Nanobody variants against Aureicoccus marinus DNA topoisomerase IV

The target was DNA topoisomerase IV from Aureicoccus marinus, possibly a single domain of it.

Target sequence: MVLLVCLSSCVEQPQRNCKDHHTGDYWVIIEQNGKKDSTLISRTEELQIEEYQQRRDTSYLRWLNDCEFVLRMANPKNKQEEKPLRFKIVSSDETSYAFEYSLVKDKGNPLKGVAIKKR

Starting nanobody, numbered sequentially along the chain: EVQLVESGGGTVQPGGSLRLSCEVSGTGIRPVYMGWDRQAPGKQRELVATINNFGVITYADSVKGRFAISRDKDKNTVYLEMNNLKPEDTAVYYCDVLFVNLATDLVYQSWGQGTQVTVSS

Modelled complex:
Amino acid sequence: MVLLVCLSSCVEQPQRNCKDHHTGDYWVIIEQNGKKDSTLISRTEELQIEEYQQRRDTSYLRWLNDCEFVLRMANPKNKQEEKPLRFKIVSSDETSYAFEYSLVKDKGNPLKGVAIKKR
Amino acid sequence: EVQLVESGGGTVQPGGSLRLSCEVSGTGIRPVYMGWDRQAPGKQRELVATINNFGVITYADSVKGRFAISRDKDKNTVYLEMNNLKPEDTAVYYCDVLFVNLATDLVYQSWGQGTQVTVSS
């Protein structure tokens, strides 16, 4: 009977509740090469719209399970943008989540970021 | 209005240690990344270390294993413990915070005024 309260991870960080982040508006921030970039996104059950530097891009979204989803750009401008990306939510709280992402076909060293829910 | 108060800089001999701290104050902000940049004389500003609101840390390759970043999540304070300091670490070190302004819902970044670290024999 040792596993009492303190182990229940009850206080530290709620177990990931990835479904709370399936839709909504977020600032998505990615750090790469010493630079942080932020993008405003709007996510629905089927689409994610991203706004960055006066460019607006739509992606088709498909959830693989509660915490992982694939984005594929609807109107890619080059071959790199044709490649779908897989995202995995790795930690979350009520207003934000941390994630990793990589190409679906190349899961090498995934990149990382944070999403902050607006409102 | 956001204010960043840095402390802990100074002059040490090679192999020495310093601990920088930066307290972030201001109403209506949500910090997302906190960290340190540095700028040596004649060089461009470069990232030294960051920590985000989930505790994910990034270091520049030149400081890995010697520097340690941490934050006090209750006080919006970020620390940089610098060990085994070398002459090439001489620079002005700037606290760096990326945050959401809760009134505008926009993302901003601020830097402190900088604190001088000098490593010389």

All structures and binding effects described here were predicted by computation, and none was measured experimentally.

1. The edit N52L was made in CDR2 of the starting design, the first parent, where N52 lay against target V114. The variant scored far below the parent and was discarded. It could not be placed reliably on the target. Leucine is bulkier and lacks the amide of asparagine, so it may have crowded the site or removed hydrogen bonds that shape the loop.

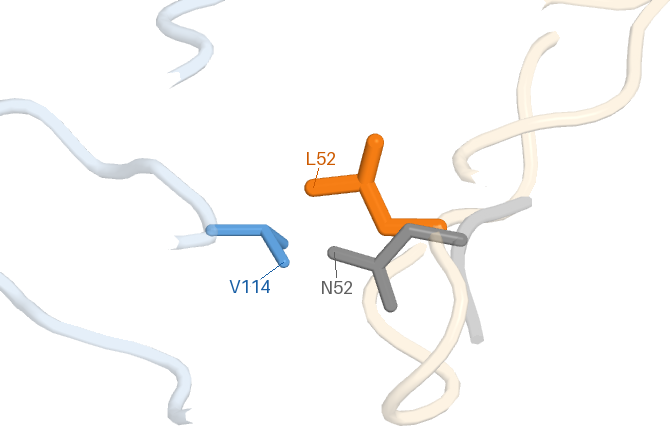
N52L laid onto the parent's pose beside target V114, with the old side chain gray, the new one orange and the target blue. The close-ups each come from a single predicted structure, whose polar contacts are dashed; the discussion ignores those that don't recur across predictions.

2. This variant combined N53L in CDR2 with V100I and A103D in CDR3. N53 had grazed target S96, V114 and I116, V100 had rested on target I116, and A103 had no stable contact. The calculation favored the variant, which became the parent. L53 packed against target V114 and I116, I100 moved to target W27, and D103 remained free. Binder V107 also reached target S38, while F54 left target V114. Better coverage of the hydrophobic strand surface may explain the gain, but no edit was isolated.

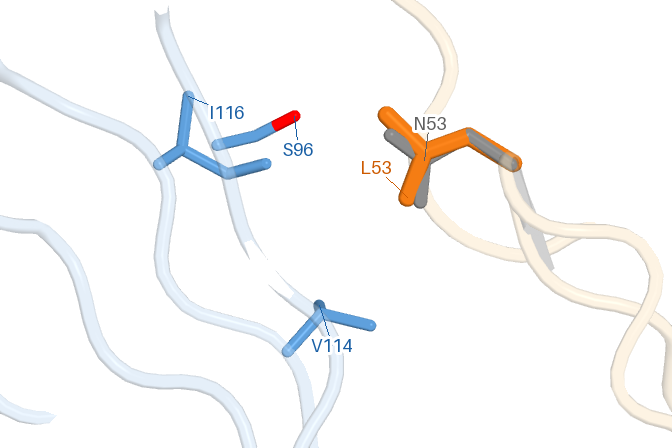
N53L with target S96, V114 and I116.

3. F54N in CDR2 was paired with D105E in CDR3. F54 had covered target S91, S92, D93, S96, Y97 and A98, while D105 had made a backbone hydrogen bond to target W27 and a salt bridge to K118. The pair was expected to hurt binding severely and was dropped. No dependable complex emerged. Loss of the broad aromatic contact is a plausible cause, although D105E may have contributed.

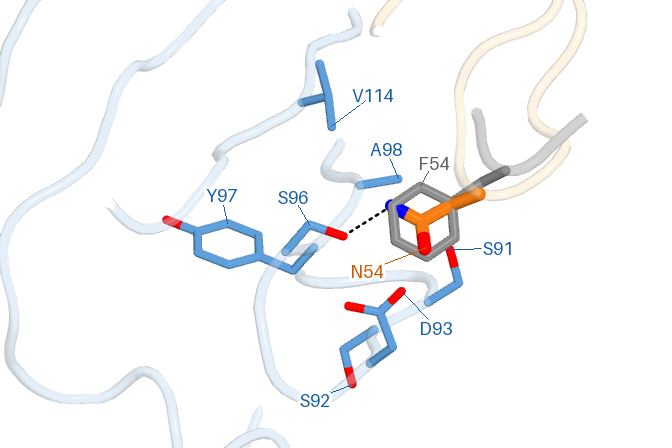
F54N with target S91, S92, D93, S96, Y97, A98 and V114.

4. V32L, F54I and L98D altered all three CDRs. V32 had touched target V114 and I116, F54 the target patch spanning S91 to A98, and L98 target I29 and K36. The calculation strongly disfavored the combination, and the parent was retained. The binding pose was uncertain. Isoleucine may have been a poor substitute for the flat ring at 54, but the three effects could not be separated.

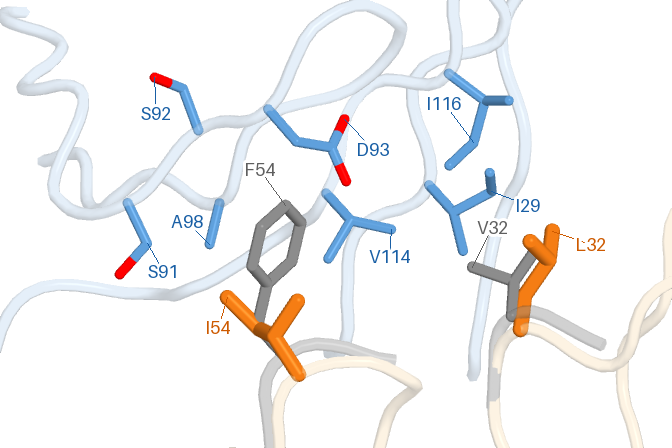
F54I and V32L laid onto the parent's pose, with target I29, S91, S92, D93, A98, V114 and I116.

5. Y33L in CDR1 was combined with G55N in CDR2. Y33 had packed against target I29, K36 and V114, whereas G55 had no lasting contact. The variant scored below the parent and was not kept. L33 retained only target K36. Binder V32 and N52 lost target V114, although V32 gained target I29, F54 regained V114, and binder D37 formed a salt bridge with K36. The smaller leucine probably could not span the surface that tyrosine had covered.

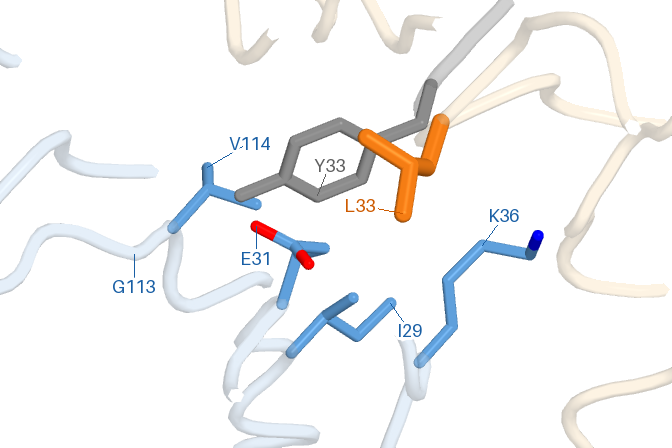
Y33L with target I29, E31, K36, G113 and V114.

6. Y33K in CDR1 was made together with L98M and I100L in CDR3. Y33 and L98 had shared target I29 and K36, Y33 had also reached target V114, and I100 had lain against target W27. These edits were expected to hurt greatly and were rejected. The variant had no trustworthy pose. A lysine at 33 would remove aromatic packing and might repel target K36, though the other edits could also have mattered.

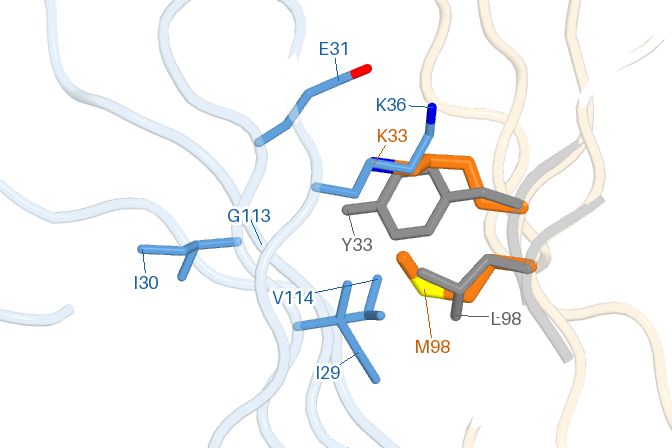
Y33K and L98M laid onto the parent's pose, with target I29, I30, E31, K36, G113 and V114.

7. Q109H changed a CDR3 residue that had only brushed target K36. The variant scored about level with the parent, which stayed in place. H109 made no persistent contact, consistent with a peripheral position that contributed little.

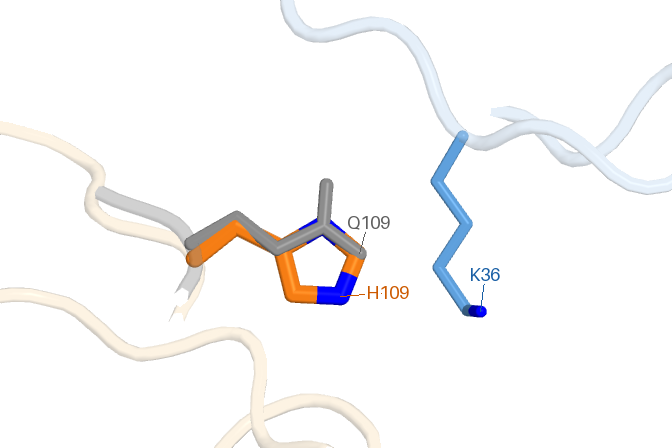
Q109H with target K36.

8. Y33W replaced the CDR1 tyrosine that sat against target I29, K36 and V114. This single edit was heavily disfavored by the calculation and was discarded. No reliable binding mode was found. Aromatic character alone was evidently insufficient: the indole may have been too large, or the tyrosine hydroxyl may have been needed.

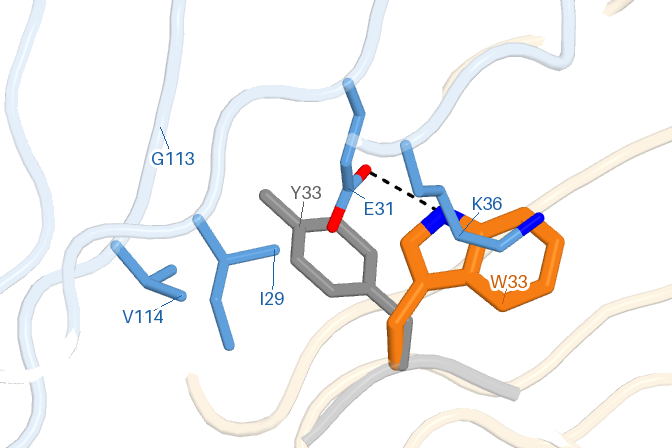
Y33W with target I29, E31, K36, G113 and V114.

9. V32I in CDR1 and D105E in CDR3 each added one carbon. V32 had contacted target V114 and I116, and D105 had engaged target W27 and K118. The variant scored below the parent and was set aside. I32 held only target I116, and E105 kept the backbone hydrogen bond to W27 but lost both packing and the salt bridge with K118. Either larger side chain may have fitted its site less well.

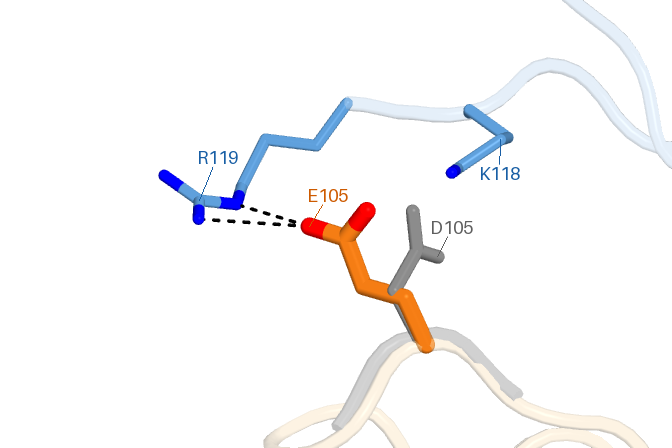
D105E with target K118 and R119.

10. D103E lengthened a CDR3 side chain that had no regular contact with the target. It was expected neither to help nor to hurt, and D103 was retained. E103 likewise found no partner, so the edit probably just exchanged one exposed acid for another.

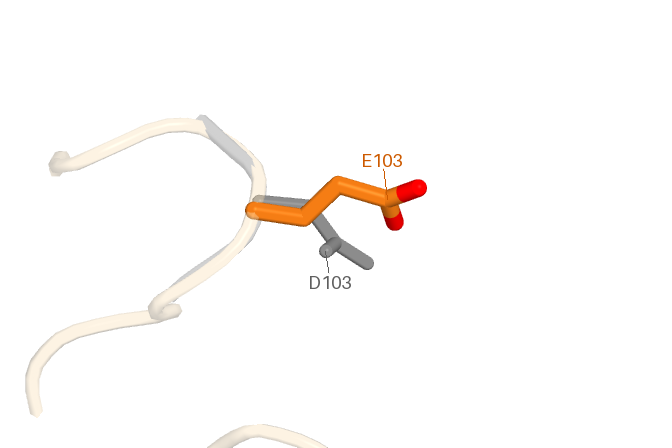
D103E, with no target residue near enough to be drawn.

11. R30F, V56Q and D105S placed one edit in each CDR. R30 had hydrogen-bonded to target T95 and leaned on I116, V56 had skimmed target K112, and D105 had held target W27 and K118. The calculation showed no clear preference, and the parent was kept. F30 still covered I116, Q56 lightly touched target V90, A98, K112 and G113, and S105 only grazed W27. Binder T50 gained a hydrogen bond to target K36, as did T58 and the I57 backbone to target K112, while L53 left I116. The new bonds may have offset the losses.

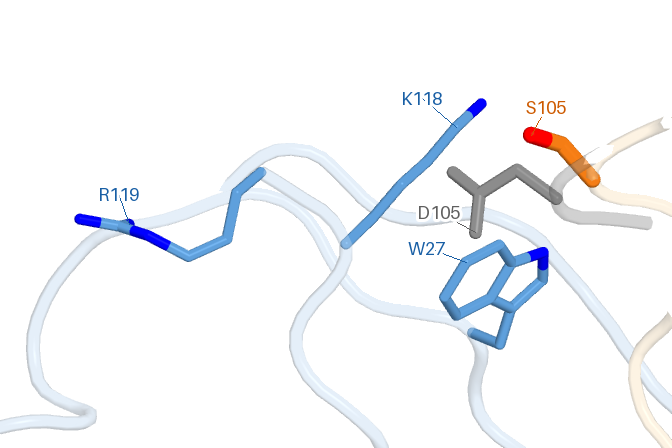
D105S with target W27, K118 and R119.

12. R30N in CDR1 accompanied the CDR2 reversion L53N. R30 had contacted target T95 and I116, and L53 target V114 and I116. The variant scored about the same as the parent and was not adopted. Both asparagines made only marginal contact, while binder F54 recovered target V114. That recovery may have compensated, and neither R30 nor L53 appeared essential.

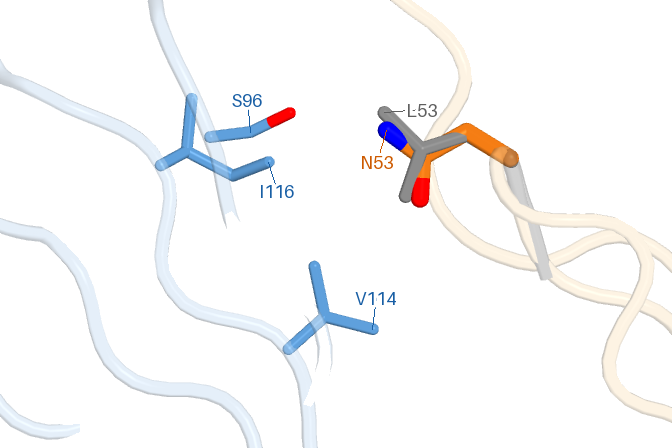
L53N with target S96, V114 and I116.

13. V107P was made in CDR3, where valine had rested against target W27 and S38. The edit was expected to help and was carried forward into a new parent. P107 preserved those contacts, and the neighboring binder residue L106 now also packed against W27. Proline restricts the backbone and may have held the loop in a shape suited to the tryptophan.

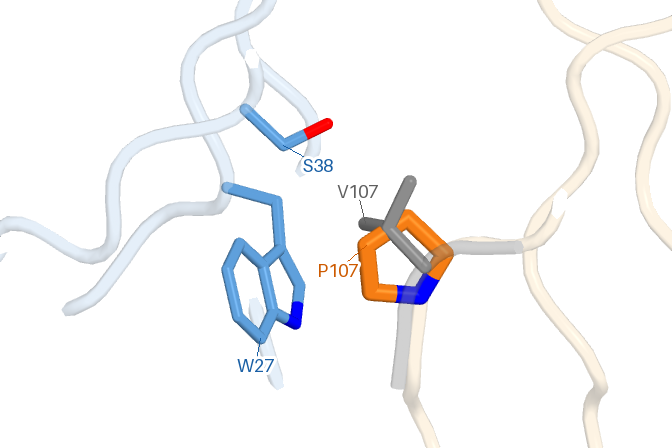
V107P with target W27 and S38.

14. Y33L was tested alone, again replacing the CDR1 ring that contacted target I29, K36 and V114. The calculation disfavored it, and tyrosine was retained. L33 reached only K36, while binder F54 lost target D93 and L98 lost target K36. Binder V32, D37 and L47 gained contacts with target I29, K36 and E31, respectively, apparently without making up the deficit. Together with Y33W, this suggested a need for the particular shape or hydroxyl of tyrosine.

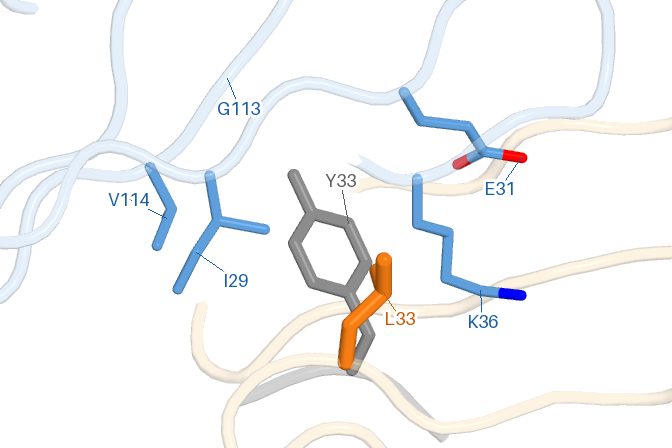
Y33L among target I29, E31, K36, G113 and V114.

15. N52L was repeated in the parent carrying P107, where the CDR2 asparagine still touched target V114. The variant scored far below the parent and was dropped. Once more its placement was unresolved, so contacts could not explain the loss. The same result in two backgrounds pointed to a local requirement, perhaps for a compact polar residue.

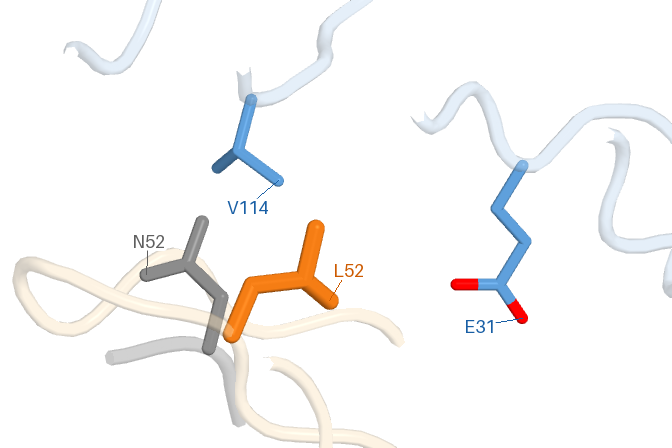
N52L with target E31 and V114.

16. R30Y, I57Y and D105E changed CDR1, CDR2 and CDR3, respectively. R30 had hydrogen-bonded to target T95 and S96, I57 had grazed target K112, and D105 had engaged target W27, K118 and the R119 backbone. The set was expected to hurt and was not kept. Y30 bonded to S96 and lay against target I116, Y57 had no stable partner, and E105 kept W27 and its packing on K118 but lost the salt bridge and the R119 bond. As in variant 9, glutamate may have misplaced the carboxylate, although it was never tested alone.

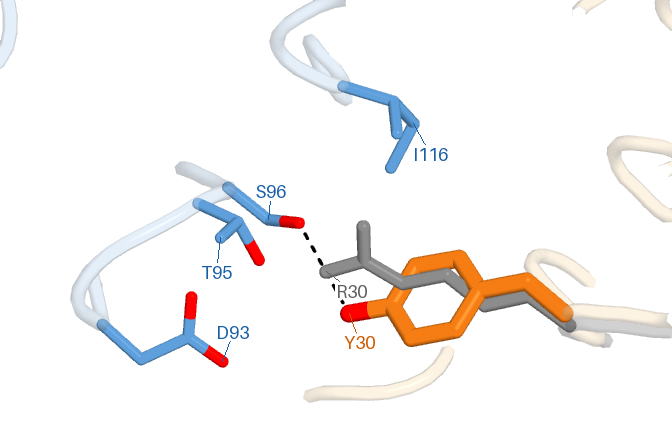
R30Y with target D93, T95, S96 and I116.

17. I100F enlarged a CDR3 residue that, in this parent, packed against target I116. The variant was disfavored by the calculation, and isoleucine stayed. F100 spread across target W27, I29 and I116. However, binder L53 lost I116, P107 lost target S38, and D105 lost its salt bridge to target K118 while gaining packing on R119. The ring probably made room for itself at its neighbors' expense.

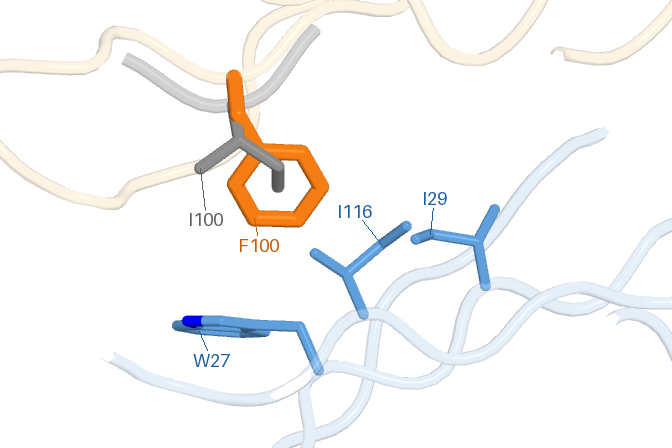
I100F with target W27, I29 and I116.

18. L98D and Q109H were combined in CDR3. L98 had packed against target I29 and K36, and Q109 had scarcely reached K36. The variant scored above the parent, and both edits were kept. D98 stayed against target K36 and formed a salt bridge with it, whereas H109 had no consistent contact. Binder V32 picked up target I29, and Y33 gained hydrogen bonds to target E31 and the I29 backbone, while T50 lost its bond to E31 and L53 left target I116. Because Q109H alone had been neutral in an earlier parent, L98D was the likelier cause, presumably through charge pairing. Its presence in variant 4 suggests that the loss there owed more to V32L or F54I.

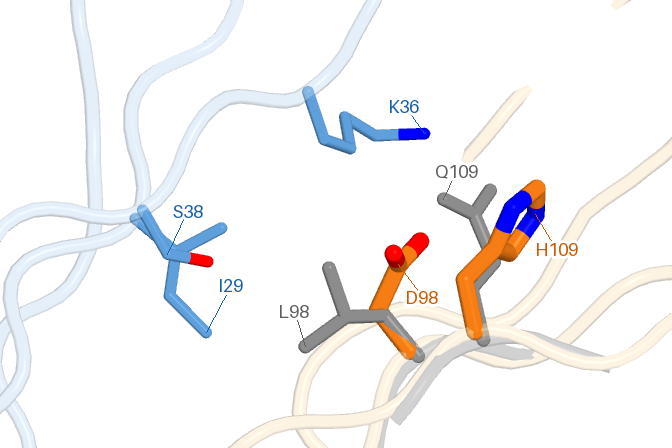
L98D and Q109H with target I29, K36 and S38.

Variant 18 was the best design overall. It carried N53L, L98D, V100I, A103D, V107P and Q109H, scored far above the starting nanobody, and had a confidently predicted interface.

Final sequence: EVQLVESGGGTVQPGGSLRLSCEVSGTGIRPVYMGWDRQAPGKQRELVATINLFGVITYADSVKGRFAISRDKDKNTVYLEMNNLKPEDTAVYYCDVDFINLDTDLPYHSWGQGTQVTVSS

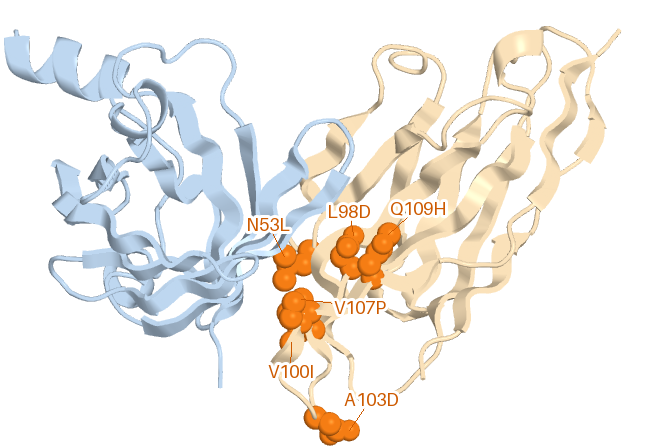
The final complex, with the target pale blue, the binder pale orange and side chains that differ from the start as orange spheres.

The predictions favored a binder that covered the target's hydrophobic strand residues W27, I29, V114 and I116 and paired acids with nearby lysines. In CDR1, this meant valine at 32 and tyrosine at 33, which both packed and hydrogen-bonded around target I29, E31 and V114. In CDR2, it meant asparagine at 52 against target V114 and probably a flat phenylalanine at 54 over the patch from target S91 to A98. In CDR3, the preferred arrangement had aspartate at 98 facing target K36, a medium aliphatic residue at 100, aspartate at 105 facing target K118, and proline at 107 beside target W27. Binder positions 30, 53, 56, 103 and 109 appeared more tolerant.

The calculation disfavored leucine or tryptophan at binder position 33, leucine at 52 and phenylalanine at 100, each as a single edit. Larger residues at 32, lysine at 33, replacements of F54 and glutamate at 105 were seen only in disfavored combinations, so the case against them was weaker, and serine at 105 was tolerated in a variant that gained bonds elsewhere.